The target is the cytotoxic translational repressor of a toxin-antitoxin stability system from Streptomyces jumonjinensis.

Target sequence: MTWRVIIPTDFQQRIWDLPPGPRSALHDFVAERLRIDPHAATSPYGQDPGGPVQVRTAAVGPLITAWIVSAKSGDITLVELVHAG

Starting nanobody, numbered sequentially along the chain: QVQLVESGGGLVQAGGSLRLSCAASGRTSDIEQMGWFRQAQGKEREFVATISRSGGRTYYTNSVKGRFTISRDDATNTVYLQMNSLKPEDTAIYYCAASRVDWISGVILEDFVDYWGQGTQVTVSS

Here is the predicted structure of the unmutated complex.
């Protein structure tokens, strides 16, 4: 299965405005972990029973991220990005 | 683990054309986006153009729109930059760049680049 990571346009500027450290950490997380094995790279949100479309979360340095992971489409979509620092 | 080799730079008169090539080798299946940056003497390196793996999405910095065209040959893992109507302001070292992530945005920030080429000099005389 080839995973495609989707960054919606409303997140582009927020990512660009991050400090360089967190930006690089997010890039590396996506490139090296998320697109390779999204279920291993993230945690389930709440009591998700593991259906074909899941909401999953990951902490990436000072960033709190949430993703919709669809095994049906092979897409991983960013849906929440919070810079806790 | 990915090597990028640029070619095609040189000296050209204003108004002229030049075609840069960037051949990728190694683990090229990891590359999702390729593009070009340039660095003029005394300035920071700046984004020029990008192309997705499929070739279906391209983006250009405003100063080169309508004059430069990025393309790729998927069979050879080679990306090209056709530069027309060259101006002295285009004088720079041109770097091929590749990213393991397609951020979908038109602009690749430098810290999103995973692999750099060695650079090729383009000099546009007036």
């Amino acid at each position: 299965m080839t995973w495609r990571v989707i960054i919606p346009t409303d997140f582009q500027q927020r990512i660009w405005d991050l400090p360089p450290g967190p930006r690089s950490a997010l890039h590396d997380f996506v490139a090296e972990r998320l697109r390779i094995d999204p279920h291993a790279a993230t945690s389930p949100y709440g009591q998700d029973p593991g259906g074909p479309v899941q909401v999953r979360t990951a902490a990436v340095g000072p960033l709190i991220t949430a993703w919709i992971v669809s095994a049906k489409s092979g897409d991983i979509t960013l849906v929440e990005l919070v810079h806790a620092g | 683990q990915v090597q990028l080799v640029e070619s095609g730079g040189g000296l050209v008169q204003a108004g002229g054309s030049l075609r840069l090539s960037c051949a990728a080798s190694g683990r090229t299946s990891d590359i999702e986006q390729m593009g070009w940056f340039r660095q003029a003497q005394g300035k920071e390196r700046e984004f020029v153009a990008t192309i997705s793996r499929s070739g279906g999405r391209t983006y250009y910095t405003n100063s080169v729109k309508g004059r430069f065209t990025i393309s790729r040959d998927d069979a050879t893992n080679t990306v090209y930059l056709q530069m027309n109507s060259l101006k002295p302001e285009d004088t720079a070292i041109y770097y091929c760049a590749a990213s393991r992530v397609d951020w979908i945005s038109g602009v690749i920030l430098e810290d999103f680049v995973d692999y750099w080429g060695q650079g090729t000099q383009v000099t546009v005389s007036s």

All structures and binding outcomes here are computed predictions, not measurements.

What does R100L do in the nanobody's CDR3 loop? The starting design has no reliable placement on the target, so R100 has no contacts to describe.

Result: The modelled interface improves, and this variant becomes the baseline. L100 rests against target R35. Leucine probably helps by removing a positive charge near that arginine while offering a nonpolar surface to its long side chain.

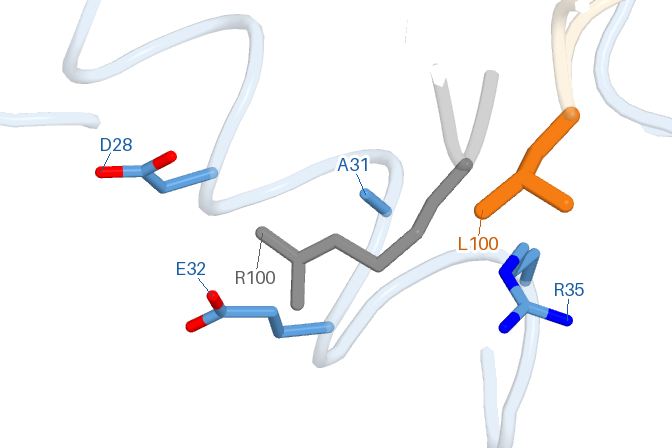
R100L, with the old side chain in gray, the new one in orange, and target D28, A31, E32 and R35 in blue. Dashes in these pictures mark polar contacts in a single prediction; a bond that most other predictions lack is treated as absent in the text.

How does L109P+D111E fare? In CDR3, L109 lies against target I15 and W16, while D111 forms a salt bridge with target R23.

Result: It scores below the baseline, with no dependable pose. Proline restricts the backbone and glutamate lengthens the acidic side chain, but their effects cannot be separated here.

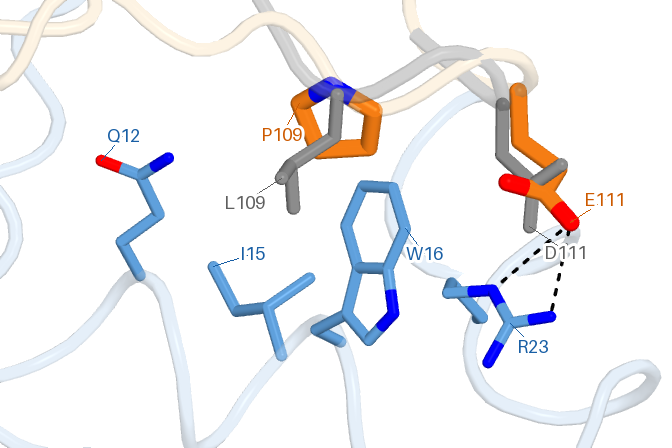
L109P+D111E beside target Q12, I15, W16 and R23.

What about R57D+I104L+D111R? R57, in CDR2, has no steady partner. Binder I104 touches target I6 and P8, and D111 pairs with target R23.

Result: The modelled interface deteriorates sharply, and the placement becomes uncertain. Putting arginine opposite R23 plausibly turns attraction into repulsion, though the other mutations may contribute.

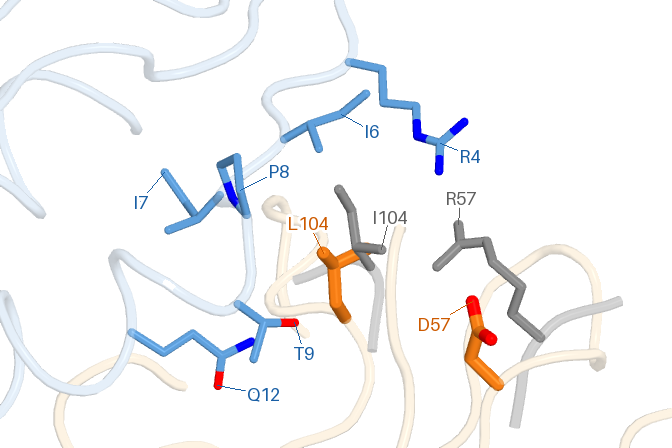
I104L and R57D, shown with target R4, I6, P8 and their neighbors.

What happens with R57D+D111S? This again changes a CDR2 residue without a regular contact, along with the acid facing target R23.

Result: The variant comes out far behind in the prediction and cannot be placed reliably. Serine cannot form the salt bridge, a likely cost, but R57D is also common to this variant and the previous one.

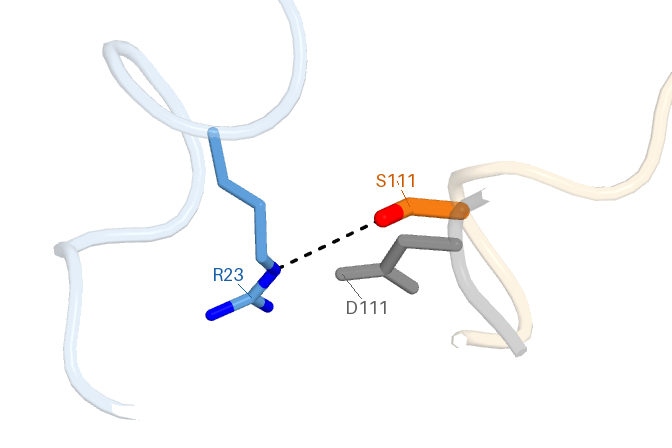
D111S next to target R23.

Where does W103L+L109P land? Binder W103, in CDR3, sits against target I7, Q12 and I15, and L109 covers target I15 and W16.

Result: It scores far below the baseline, without a trustworthy pose. Shrinking both side chains at once may leave too little to cover this largely nonpolar patch.

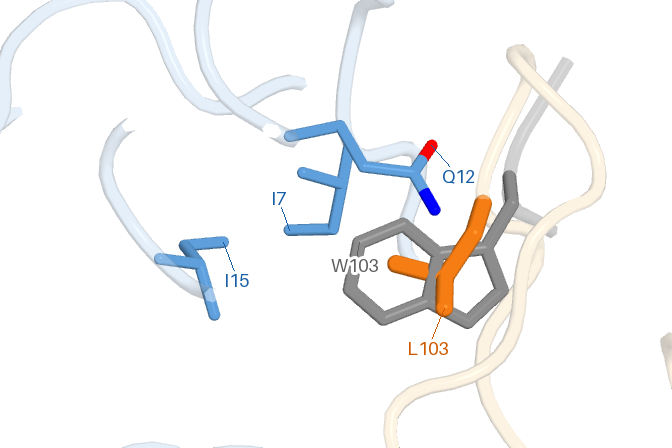
W103L among target I7, Q12 and I15.

What does D102S do alone? This CDR3 aspartate touches target I6 and makes a salt bridge with target R4, while its backbone hydrogen-bonds to the backbone of target V5 and I7.

Result: The modelled interface deteriorates, and no clear pose remains. Serine could make the same backbone bonds, so the loss probably lies in the aspartate side chain and its attraction to R4.

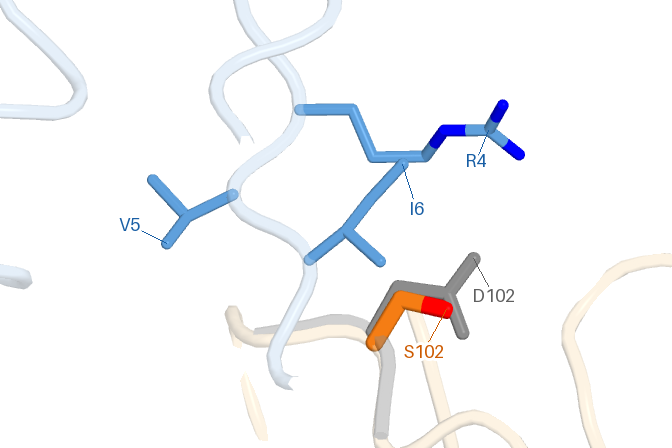
D102S alongside target R4, V5 and I6.

How does S105Y+F112L compare? In CDR3, S105 touches target T9, and F112 nestles among the target's helical residues I15, L26 and H27.

Result: The pair comes out behind in the prediction, its position unresolved. Tyrosine may crowd T9, or leucine may fill the space between the helices less well than a ring.

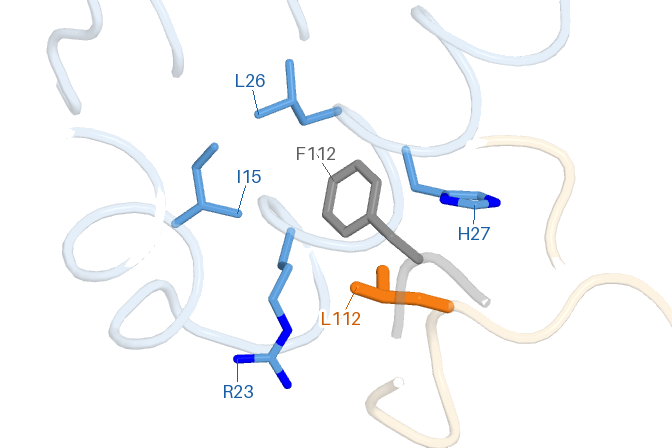
F112L with target I15, R23, L26 and H27.

What comes of V101A+V107L+D114V, all in CDR3? V101 contacts target V5 and I7, V107 grazes target Q12, and D114 hydrogen-bonds to target H27.

Result: This variant scores far below the baseline and has no settled pose. Alanine offers less packing surface and valine lacks a hydrogen-bonding side chain, so several losses could be adding up.

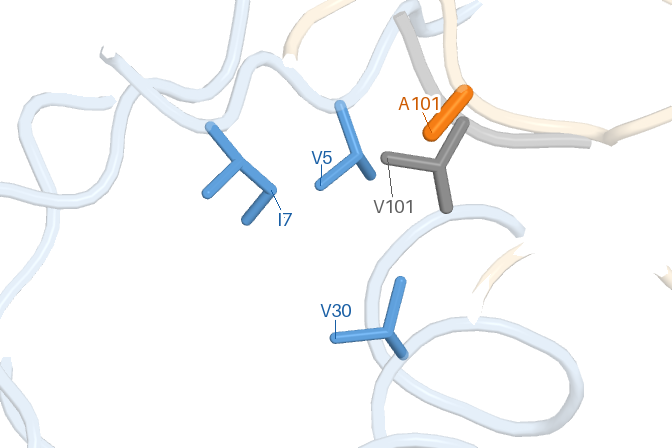
V101A, laid onto the baseline pose, near target V5, I7 and V30.

And D102N+L109S? Binder D102 pairs with target R4 on the strand, while L109 leans on target I15 and W16.

Result: The modelled interface deteriorates badly, leaving the contacts uncertain. Asparagine keeps roughly the shape of aspartate without its charge, which fits the D102S result, but a small polar residue at 109 could also be costly.

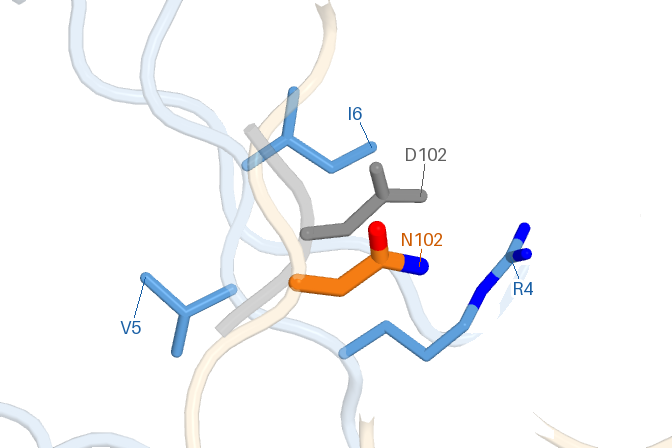
D102N beside target R4, V5 and I6.

What is the effect of E32Q+I104E+D111E? The binder's E32, in CDR1, touches target R4. I104 meets target I6 and P8, and D111 bridges to target R23.

Result: The variant comes out far ahead in the prediction, and all three mutations enter the baseline. Q32 still touches R4, and E111 keeps the salt bridge. E104 rests on P8 and adds a backbone-to-backbone hydrogen bond with target I7. Binder S105 gains a backbone hydrogen bond to target T9, and F112 reaches R23. Longer pairing along the target's backbone may explain the gain, though no single mutation can take the credit.

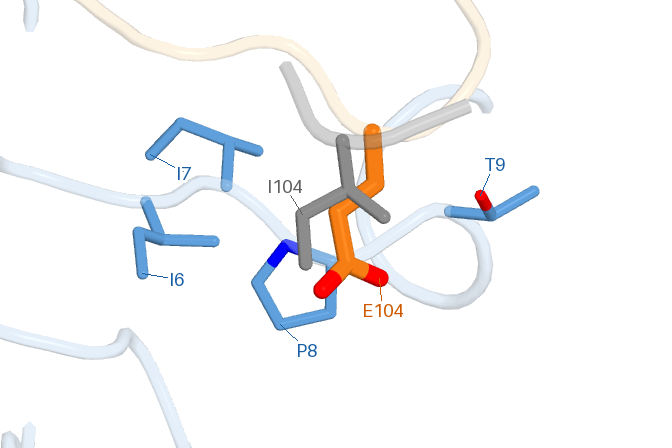
I104E along target I6, I7, P8 and T9.

How does Q33L+W103F turn out? Q33, in CDR1, makes no consistent contact, whereas W103 touches target I7, Q12 and I15.

Result: The modelled interface improves, and both mutations are kept. F103 retains I7 and Q12 but gives up I15. Binder L109, E111 and D114 gain packing against target Q12, R23 and H27, respectively, while F112 leaves R23. The smaller ring may let the loop settle differently. L33 still has no steady partner, so contacts do not explain any part it plays.

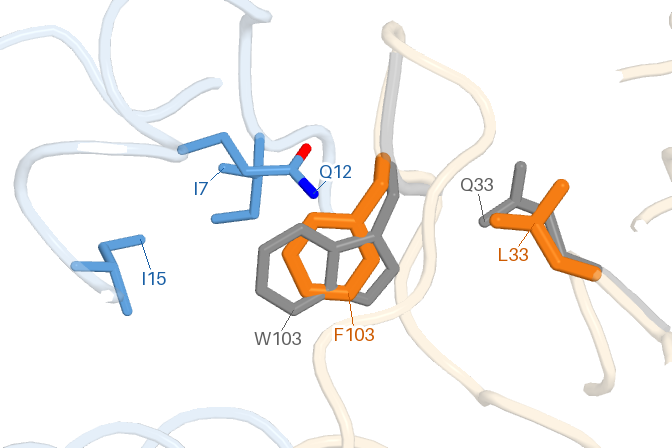
W103F and Q33L, shown with target I7, Q12 and I15.

What about S105I+F112R? Binder S105 now hydrogen-bonds with target T9 and Q12, and F112 sits against target I15, L26 and H27.

Result: It scores far below the baseline, and no convincing pose emerges. Isoleucine removes a hydroxyl and arginine brings charge to a mostly nonpolar site, either of which could be responsible.

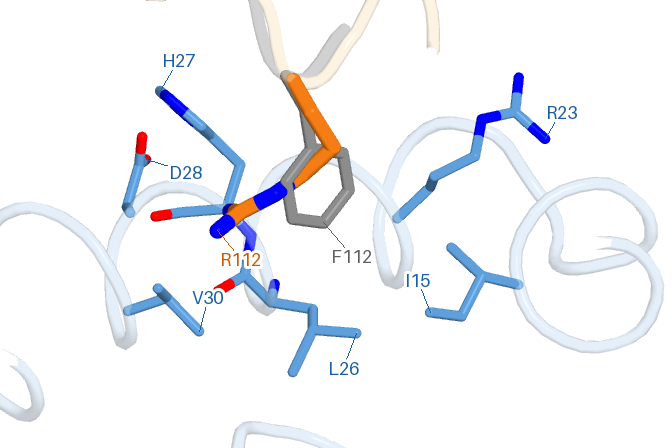
F112R, overlaid on the baseline pose, with target I15, R23, L26, H27 and nearby residues.

How does L109G+F112Y perform? L109 touches target Q12, I15 and W16, and F112 shares I15 while also meeting target L26 and H27.

Result: The variant comes out behind in the prediction. G109 only brushes W16, and Y112 trades L26 for target W16 and R23. Binder V107 gains contact with W16, but E111 and D114 lose packing, and binder R57 approaches the like-charged target R4. Losing the leucine side chain and shifting the ring may both contribute.

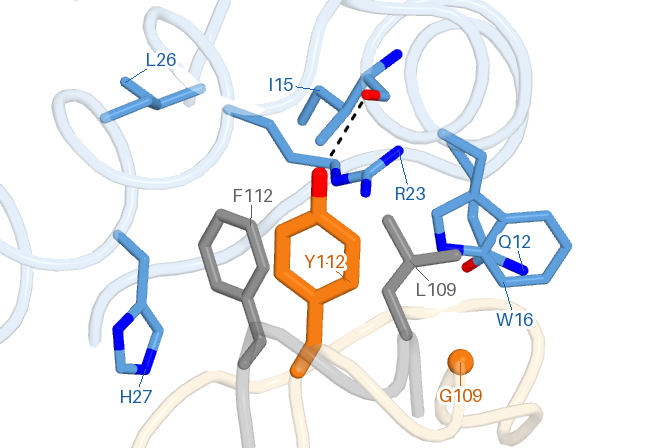
L109G+F112Y among target Q12, I15, W16, R23, L26 and H27.

What follows from S105L+L109Y+D114H? S105 bonds to target T9 and Q12, L109 lies against target Q12, I15 and W16, and D114 hydrogen-bonds to target H27.

Result: The modelled interface deteriorates greatly, with no reliable arrangement of the two proteins. All three side chains grow, so crowding is plausible, as is the loss of hydrogen bonds.

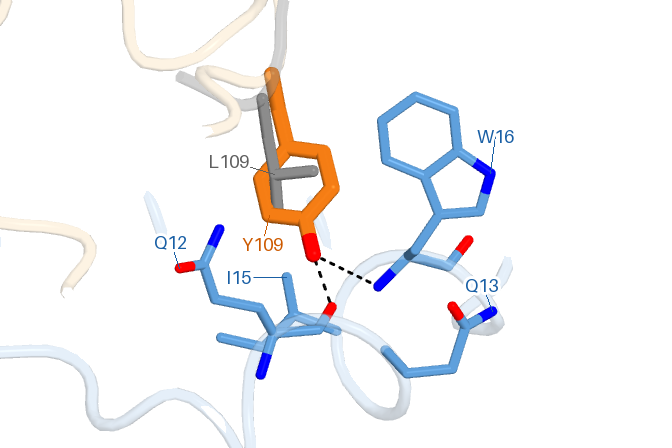
L109Y near target Q12, Q13, I15 and W16.

Where does V101T+L109P stand? Binder V101 currently touches target I7, and L109 spans target Q12, I15 and W16.

Result: It scores above the baseline and replaces it. T101, similar in shape to valine, keeps I7, and P109 rests on W16. Binder S105 gains packing against Q12, while F112 loses I15 and D114 loses its packing on target H27. These contacts do not clearly explain the gain. L109P also appears in two earlier losing variants, so its effect may depend on the surrounding sequence, or its partners may decide the outcome.

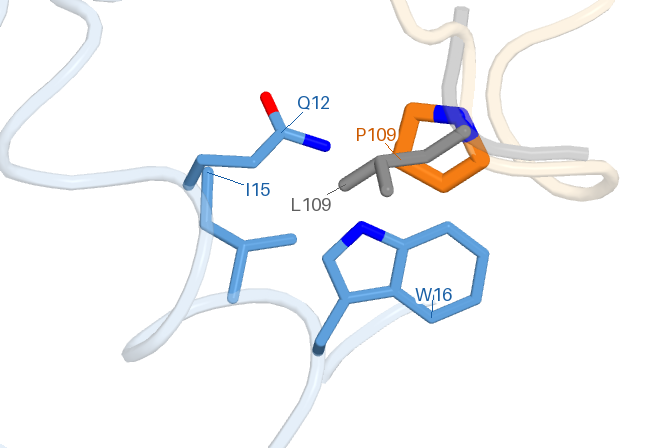
L109P beside target Q12, I15 and W16.

What does L100V+T101L do? L100 lies against target R35, and T101 against target I7.

Result: The pair comes out far behind in the prediction. Both positions keep their partners and add target A31, and L101 also reaches target V30. Other packing appears too, but binder S105 loses its packing on target Q12, E111 its backbone hydrogen bond to target H27, and F112 its contact with target L26. A larger residue at 101 may displace the loop, so new contacts need not mean a better fit.

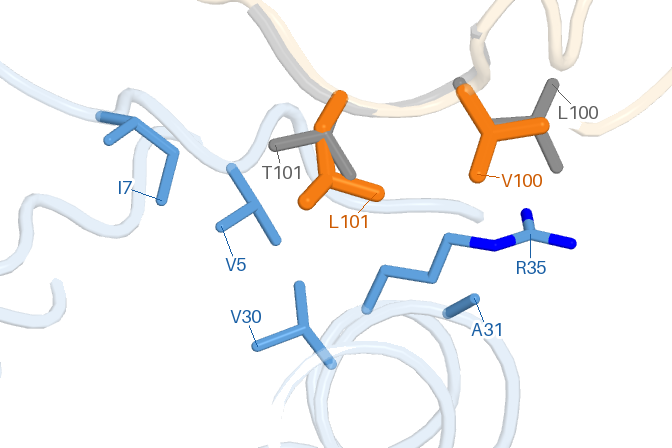
L100V+T101L with target V5, I7, V30, A31 and R35.

How about S52R+L100I+V107I? S52, in CDR2, has no lasting contact, L100 touches target R35, and V107 makes a backbone hydrogen bond to target Q12.

Result: It scores about level with the baseline, which stays in place. I100 touches target A31 and R35, I107 exchanges the Q12 bond for packing on target W16, and R52 sits near the positive target R4. Gains and costs may cancel.

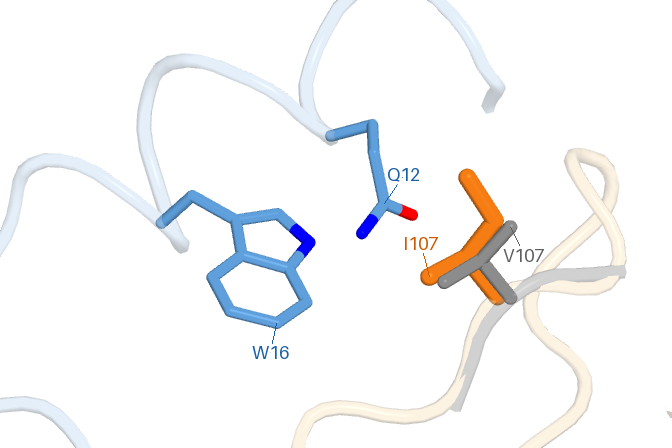
V107I near target Q12 and W16.

What happens with T101P+S105Y+F112Y? T101 touches target I7, S105 bonds to target T9 and Q12, and F112 rests on target L26 and H27.

Result: The modelled interface deteriorates severely, and the pose is uncertain. Proline may distort the backbone next to the paired strand, and either tyrosine may fit poorly.

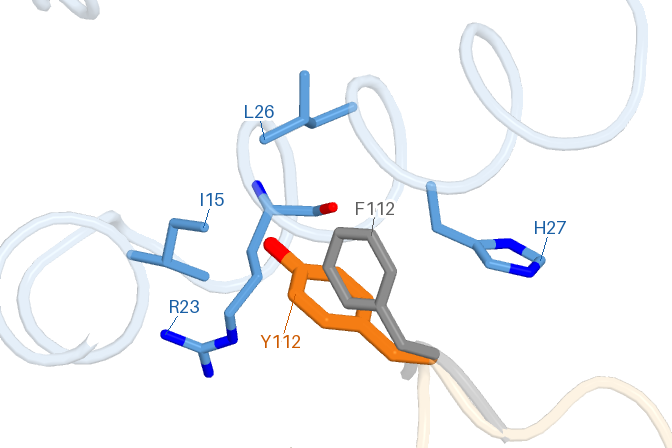
F112Y, placed on the baseline pose, with target I15, R23, L26 and H27.

How does T101S+P109G fare? Binder T101 contacts target I7, and P109 contacts target W16.

Result: This variant scores far below the baseline. S101 only skims target V5, I7 and V30, and G109 hardly reaches W16. Binder F112 regains target I15, but V107 and E111 lose their backbone hydrogen bonds to target Q12 and H27. Smaller side chains and a more flexible backbone probably loosen the loop.

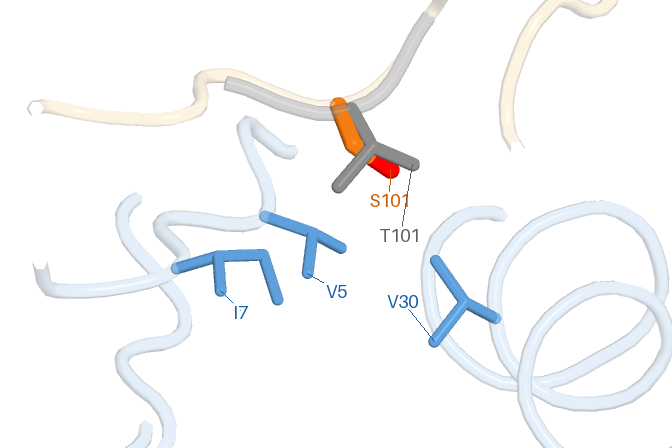
T101S near target V5, I7 and V30.

The best design overall carries E32Q+Q33L+R100L+V101T+W103F+I104E+L109P+D111E. It comes out far ahead of the start in the prediction, with a confidently modelled interface.

Final sequence: QVQLVESGGGLVQAGGSLRLSCAASGRTSDIQLMGWFRQAQGKEREFVATISRSGGRTYYTNSVKGRFTISRDDATNTVYLQMNSLKPEDTAIYYCAASLTDFESGVIPEEFVDYWGQGTQVTVSS

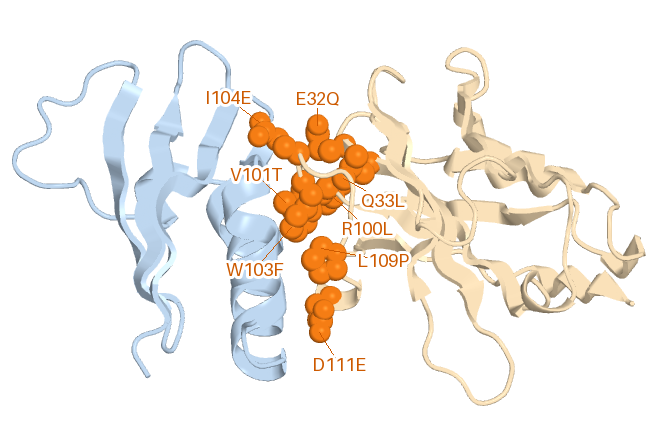
The final complex, with the target in pale blue, the binder in pale orange and the mutated side chains as orange spheres.

For this target, the predictions favor a CDR3 that pairs with the backbone of target V5 and I7 through binder positions 102 and 104, then extends across the helices. Acids face the target's arginines: binder D102 meets R4, E111 meets R23, and D30 in CDR1 meets R35. The clearest evidence, from single mutations, favors aspartate over serine at 102 and leucine over arginine at 100.

The other preferences come from combined mutations and are less certain. On the binder, they point to a compact branched residue at 101, an aromatic ring at 103 against target I7, and serine at 105 to bond with target T9 and Q12. Proline or leucine at 109 covers target W16, phenylalanine at 112 fits target L26 and H27, and aspartate at 114 hydrogen-bonds to that histidine. The predictions argue against removing the negative charge at 102 or 111, adding bulk at 105, shrinking 109 to glycine or serine, straying from valine's shape at 101, or replacing F112.